Editing a minibinder against a bacterial ChrR-like cupin

The target was a bacterial ChrR-like cupin domain-containing protein, or possibly one domain of it: MRKRLTKDEVSPRSVFLDVPNMPWETTKFAGIKCKTLYSDGSGMATLLMELEPGAEVPLHEHTAIEQTYVLAGHFVDEEGECLPGQFVWRPEGNTHVAWAGKEGATILGIFLKPNIFADGRPFFTQDKG

The starting design was an 80-residue minibinder: MKGKSLEEIAEIFARAGEKALEYLYSDPDMSEEAINARRNQVARIEKQAYDYFKAKGNEELLEKVLKRIDEKEAEYLASR

The predicted pose of the binder on its target:
Amino acid sequence: MRKRLTKDEVSPRSVFLDVPNMPWETTKFAGIKCKTLYSDGSGMATLLMELEPGAEVPLHEHTAIEQTYVLAGHFVDEEGECLPGQFVWRPEGNTHVAWAGKEGATILGIFLKPNIFADGRPFFTQDKG
Amino acid sequence: MKGKSLEEIAEIFARAGEKALEYLYSDPDMSEEAINARRNQVARIEKQAYDYFKAKGNEELLEKVLKRIDEKEAEYLASR
């Protein structure tokens, strides 16, 4: 017979997300919506992001390493492009403009700290109220 | 933009505009929607540069960015 634990004694458990059925969250950026897959309230987050064709992530600075895996479409900046199945990471201090190509983009973004936008708009994790 | 000079920001906008122009003139998708979307992307980058440098009071750097984008487009048109 398995030993039963109290709730206070139960080890931390995995969380399984039914991402397709999660609601999309709007952002302050035209054509960009997201699903928060993980956030610990510190400003870090893992986001599934969907960008309409031509949607723009305006001039911003990465305040910690940012990691991006492209699931679909085409994610572009002045340094290059990231296609489905490809991965790009941005070191702290990297500053750029990024946009989705003609097919839009679906990306998995891993943000250790919020990006800083030149126009003062809050990063996605800072706008979740 | 901590630690970035206005000249560095101008370079970023100019390179973004040049990249968007590369797609406008090099992408084989010639549908009207695709061409318009690429033209609109160049215009959005130019608008960002305008708003940024207008807020900084630096018309000279704005003019340099726009001129660089215009000159790059002229190169594409001349190569046709």
């Amino acid at each position: 017979m398995r030993k039963r634990l109290t709730k206070d004694e139960v080890s931390p458990r995995s969380v399984f997300l039914d991402v397709p059925n999660m609601p999309w969250e709007t952002t302050k950026f035209a054509g960009i919506k997201c699903k928060t897959l993980y956030s610990d309230g510190s400003g870090m987050a893992t986001l599934l992001m969907e960008l309409e064709p031509g949607a723009e992530v305006p001039l911003h600075e990465h305040t910690a390493i940012e990691q991006t895996y492209v699931l679909a479409g085409h994610f572009v900046d002045e340094e290059g492009e990231c296609l489905p199945g490809q991965f790009v990471w941005r070191p702290e201090g990297n500053t750029h403009v990024a946009w989705a190509g003609k097919e839009g983009a679906t990306i998995l973004g891993i943000f250790l700290k919020p990006n800083i936008f030149a126009d003062g708009r809050p990063f996605f994790t800072q706008d979740k109220g | 933009m901590k630690g970035k000079s206005l000249e560095e920001i101008a370079e970023i906008f100019a390179r973004a505009g040049e990249k968007a122009l590369e797609y406008l003139y090099s992408d084989p998708d010639m549908s009207e929607e695709a061409i318009n979307a690429r033209r609109n992307q160049v215009a959005r980058i130019e608008k960002q540069a305008y708003d940024y440098f207008k807020a900084k009071g630096n018309e000279e750097l704005l003019e340099k960015v726009l001129k660089r984008i215009d000159e790059k487009e002229a190169e594409y048109l001349a190569s046709r």

The site spanned strands and loops of the target, mixing hydrophobic Leu59, Val76, Val97 and Trp99 with charged Glu56, Glu78, Glu81 and Lys102. The binder met it mainly with an N-terminal loop and two helices. All structures and binding outcomes here were computed, and experiments might show something different. Each step modified the best design so far, and only variants with better predicted binding were carried forward.

Step 1 was I12Q, in the binder's first helix, where Ile12 rested against target Thr95 and His96. With this edit in the binder, predicted affinity fell. The variant could not be placed reliably on the target, and the likely reason is that a polar amide replaced nonpolar packing poorly.

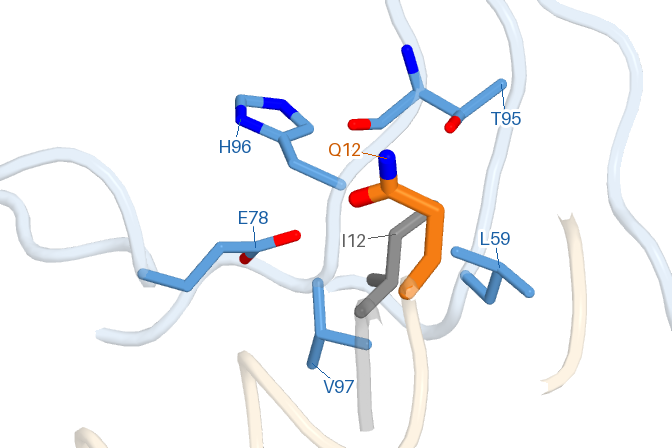
I12Q is shown with target Leu59, Glu78, Thr95, His96 and Val97, with the old side chain gray, the new one orange and target residues blue. Only one of the repeated predictions is pictured each time, with dashes for its possible hydrogen bonds; a bond that most other predictions lack is treated as absent in the text.

Step 2 paired F13I with D27A. Binder Phe13 touched target Leu59 and Val97, while binder Asp27 formed a salt bridge with target Lys102. Judged against the best design so far, the variant's modelled hold was looser. Ile13 reached only Leu59, and Ala27 had no lasting partner. Binder Lys4 gained target Thr95, but binder Ile9 and Ile12 lost target Leu59 and His96, respectively. Reduced packing, the missing charge pair or both could be responsible.

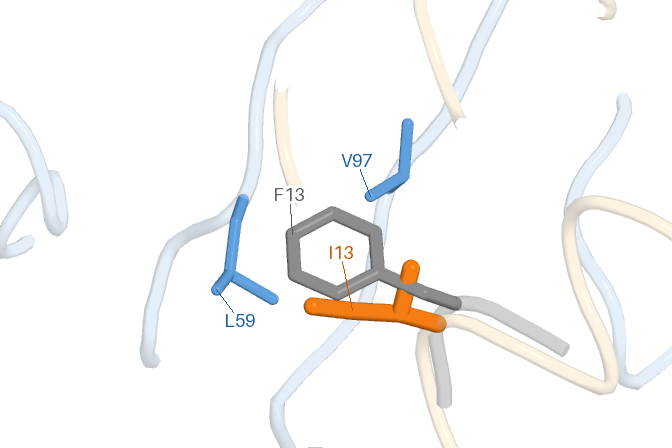
F13I is shown with target Leu59 and Val97.

Step 3 was K4I, in the binder's N-terminal loop, where Lys4 hydrogen-bonded to the backbone of target Gly93. Relative to the best design so far, it greatly weakened the predicted association. No dependable binding arrangement emerged. An isoleucine side chain cannot donate that hydrogen bond, which may have anchored the loop.

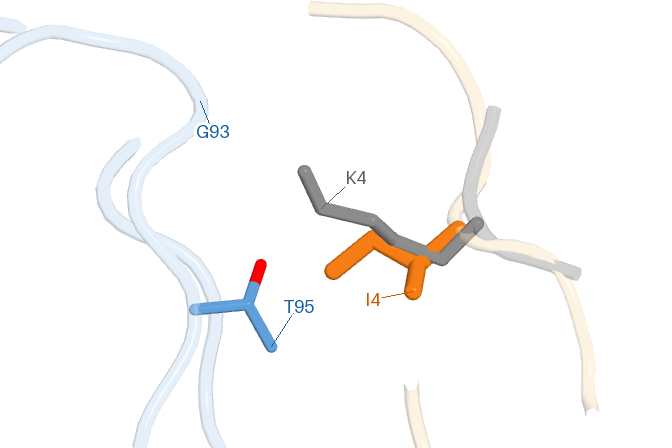
K4I is overlaid on the earlier pose with target Gly93 and Thr95.

Step 4 combined K4G, R15K, D29Y and Q41I. On the target, the old lysine bonded to Gly93, the arginine touched Glu78, the aspartate grazed Lys102, and the glutamine hydrogen-bonded to Glu56 while lying against Trp99. When these edits went in, predicted affinity fell steeply. The new contacts were uncertain. Removing two hydrogen-bonding side chains was a plausible cause, though no edit was isolated.

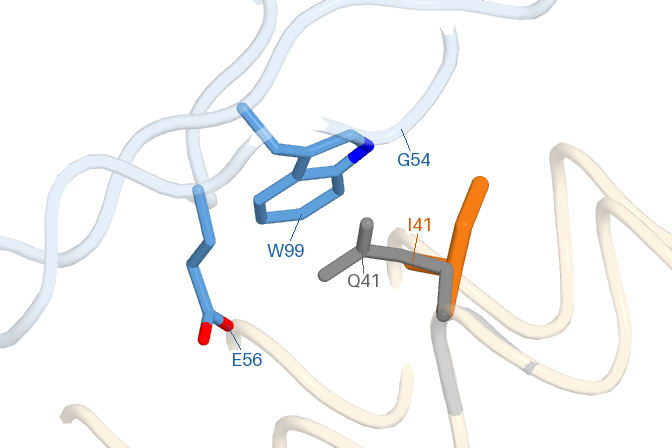
Q41I is overlaid on the earlier pose with target Gly54, Glu56 and Trp99.

Step 5 joined D29E with Q48I. Binder Asp29 grazed target Lys102, and Gln48, on the second helix, touched target Pro58 and hydrogen-bonded to target Glu56 and the Leu59 backbone. The variant's computed hold was far looser than that of the best design so far. It found no convincing fit, perhaps because isoleucine lacks the amide that can both donate and accept hydrogen bonds.

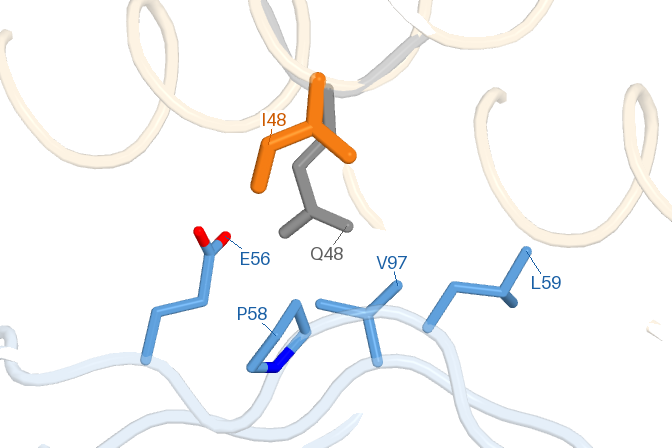
Q48I is overlaid on the earlier pose with target Glu56, Pro58, Leu59 and Val97.

Step 6 was A37L, at a second-helix alanine with no consistent target contact. The edit strengthened the predicted association and was kept. Leu37 settled against target Pro53 and Lys102, although binder Ile12 lost target His96. The longer side chain probably reached nonpolar surface, on the proline ring and lysine stem, that alanine could not.

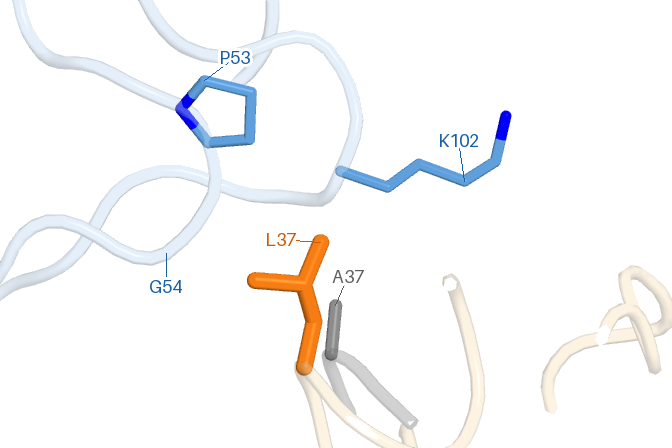
A37L is shown with target Pro53, Gly54 and Lys102.

Step 7 made E32Q and A34L in the same helix. Binder Glu32 had no regular partner, and Ala34 only brushed target Lys102. With both edits in place, predicted affinity rose, and both were carried forward. Leu34 packed against Lys102, binder Asp29 lost that contact, and binder Leu37 gained target Gly54. Gln32 stayed unengaged, so added packing was a likely explanation, though removing a negative charge may also have mattered.

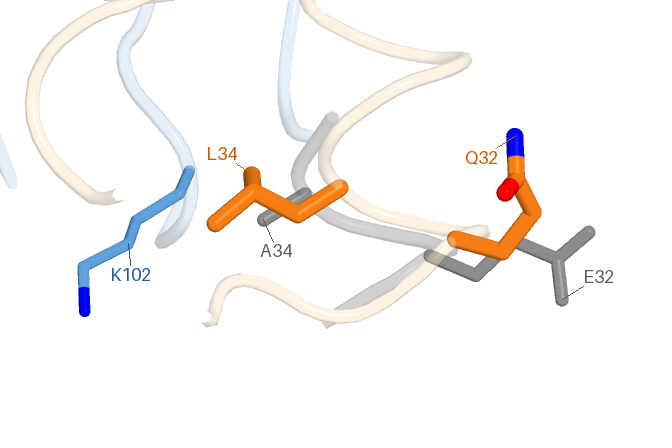
A34L and E32Q are shown with target Lys102.

Step 8 made A16H and K19Q in the first helix. Ala16 lightly touched target Glu78, Val97 and Trp99, while Lys19 lay across target Val76, Glu78, Gly80 and Trp99. Against the best design so far, the modelled hold was much looser. The variant's placement was uncertain. Histidine may have crowded a tight space, or glutamine may have lacked lysine's reach and charge beside an acidic patch.

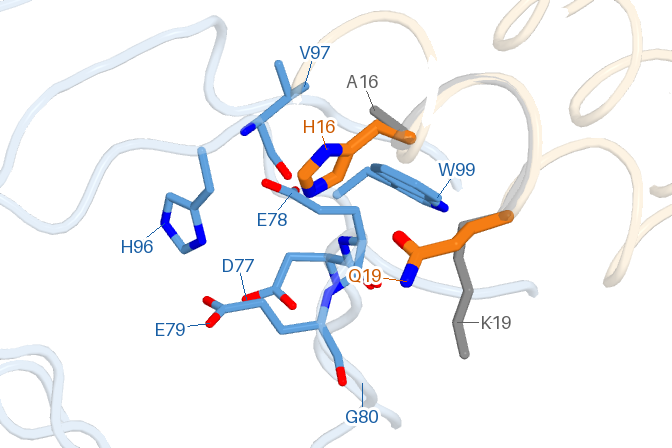
A16H and K19Q are overlaid on the earlier pose with target Glu78, Gly80, Val97 and Trp99.

Step 9 was Q41F, at the binder glutamine that bonded to target Glu56 and leaned on target Trp99. It sharply weakened the predicted association, leaving no reliable complex. Phenylalanine can pack against tryptophan, but it is bulkier and cannot hydrogen-bond to a carboxylate, which suggests that this position needed a slim polar side chain.

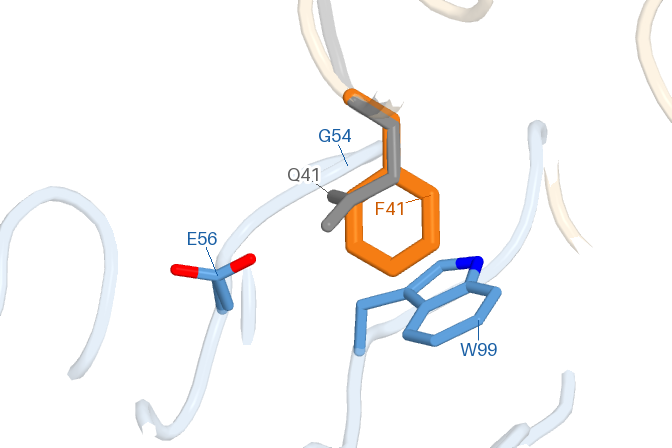
Q41F is overlaid on the earlier pose with target Gly54, Glu56 and Trp99.

Step 10 paired K4F with I45L. Binder Lys4 bonded to target Gly93 and by now touched Thr95 too, while binder Ile45 sat against target Trp99. Putting in the pair made predicted affinity fall heavily, and new contacts could not be assigned. The missing lysine could explain this, as in step 3, so the effect of Leu45 remained unknown.

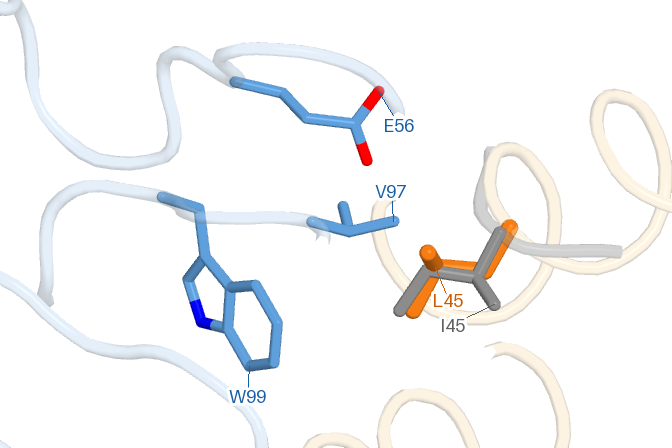
I45L is overlaid on the earlier pose with target Glu56, Val97 and Trp99.

Step 11 made G3N and M30Q, at binder loop positions without persistent target contacts. Judged against the best design so far, the computed hold was firmer, and both edits stayed. Neither new residue engaged the target, so the contacts did not explain the gain.

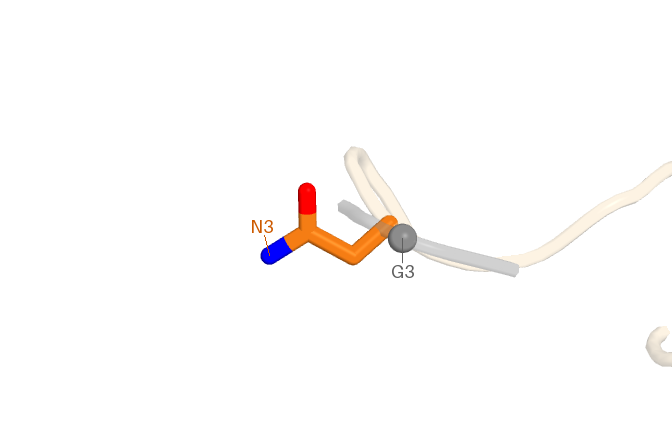
G3N is shown with no target residue near enough to draw.

Step 12 combined Q41F and Q48A, replacing both binder glutamines that bonded to target Glu56 and that between them touched target Trp99, Pro58 and Leu59. The pair greatly weakened the modelled association. No clear binding mode remained, which fits the inference from steps 5 and 9 that these hydrogen bonds mattered.

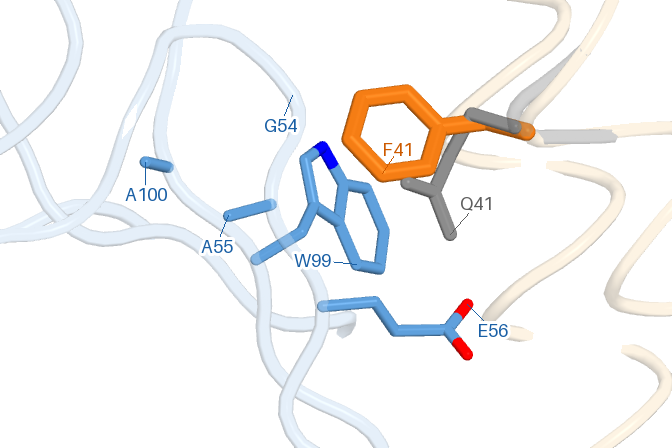
Q41F is overlaid on the earlier pose with target Gly54, Ala55, Glu56, Trp99 and Ala100.

Step 13 made I9E and A20H in the first helix, where Ile9 touched target Leu59 and Ala20 touched target Trp99. With these edits, predicted affinity dropped steeply, and the variant's position was unsettled. A charge beside leucine or a bulky ring beside tryptophan could each have spoiled the packing.

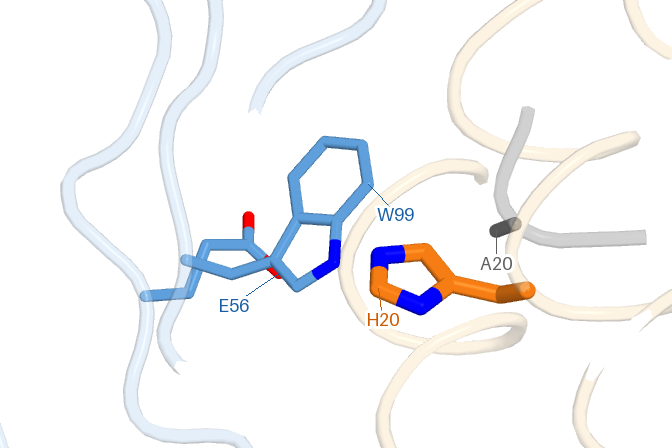
A20H is shown with target Glu56 and Trp99.

Step 14 paired A16W with L37H. Binder Ala16 skimmed target Glu78, Val97 and Trp99, and binder Leu37 rested on target Pro53 and Gly54. Compared with the best design so far, the expected hold was far looser. No trustworthy fit appeared. As in step 8, position 16 may have lacked room for a ring, but giving up Leu37 could also have contributed.

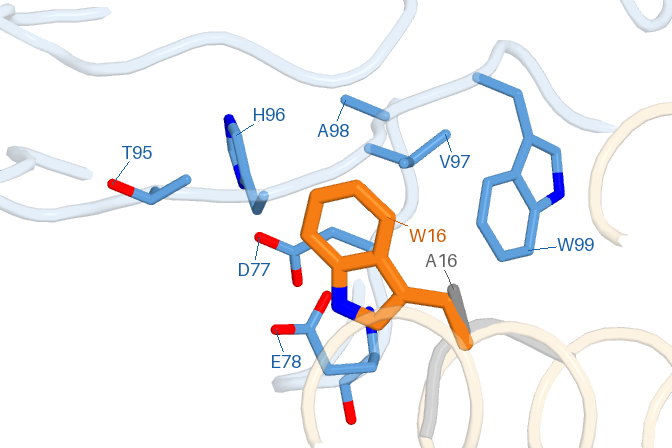
A16W is overlaid on the earlier pose with target Glu78, His96, Val97 and Trp99.

Step 15 combined I12Q, L37F, I45Y and Q48Y. On the target, the old residues met, in order, Thr95; Pro53 and Gly54; Trp99; and Glu56, Pro58 and Leu59. The set severely weakened the predicted association and gave no dependable contacts. I12Q had been unfavorable alone, and three added aromatic rings may have crowded the interface.

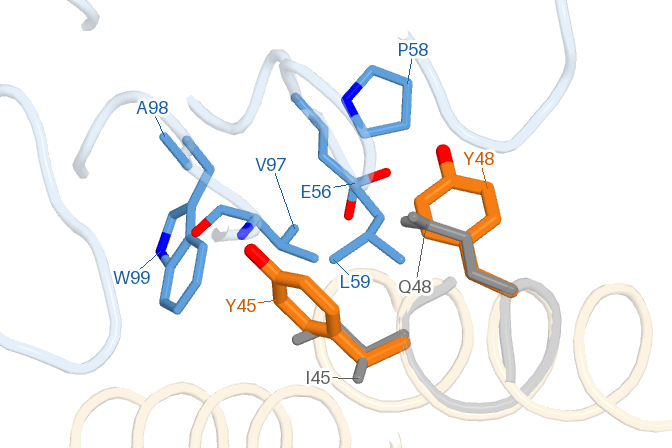
Q48Y and I45Y are overlaid on the earlier pose with target Glu56, Pro58, Leu59 and Trp99.

Step 16 made L34E, I35L, R38H and E46Q in the second helix. Leu34 lay against target Lys102, Arg38 grazed it, and the other two had no stable target contact. When these edits went in, predicted affinity rose, and all were kept. Glu34 preserved the packing with Lys102 and added a salt bridge, while the other new residues stayed unengaged. Binder Lys19 picked up target Gly80, binder Gln41 and Arg44 packed against target Glu56, and binder Ala20 lost target Trp99. The charge pair was a plausible contributor, but it was not tested alone.

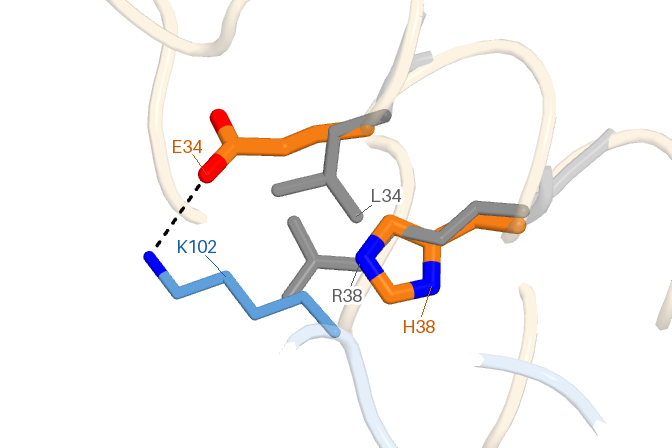
L34E and R38H are shown with target Lys102.

That variant was the overall best, with far better predicted binding than the start. It carried G3N, M30Q, E32Q, A34E, I35L, A37L, R38H and E46Q: MKNKSLEEIAEIFARAGEKALEYLYSDPDQSQEELNLHRNQVARIQKQAYDYFKAKGNEELLEKVLKRIDEKEAEYLASR

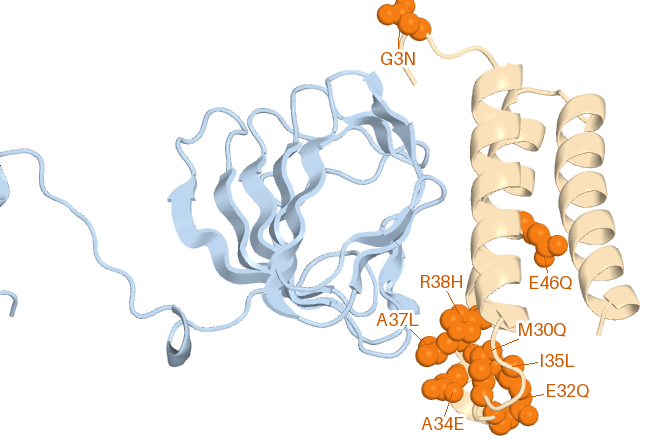
The final complex is shown with the target pale blue, the binder pale orange and side chains that differ from the start as orange spheres.

For this target, the predictions favored keeping the binder's hydrogen-bonding side chains: Lys4 at the target's Gly93 backbone, and Gln41 and Gln48 at target Glu56, where binder Arg44 also formed a salt bridge in the final design. Around them, they favored hydrophobic binder residues, with Ile9 and Phe13 on target Leu59, Ile12 on target Thr95 and Ile45 on target Trp99, plus the long Lys19 beside target Glu78. Gains came with leucine at binder position 37, against target Pro53, and a side chain at 34 long enough to reach target Lys102, with glutamate in the best design.

The predictions argued against hydrophobic replacements for the polar anchors, polar replacements at 9 and 12, and rings in place of the alanines at 16 and 20. This advice was firmest for binder positions 4, 12, 37 and 41, which were edited singly, and more tentative where edits came in groups.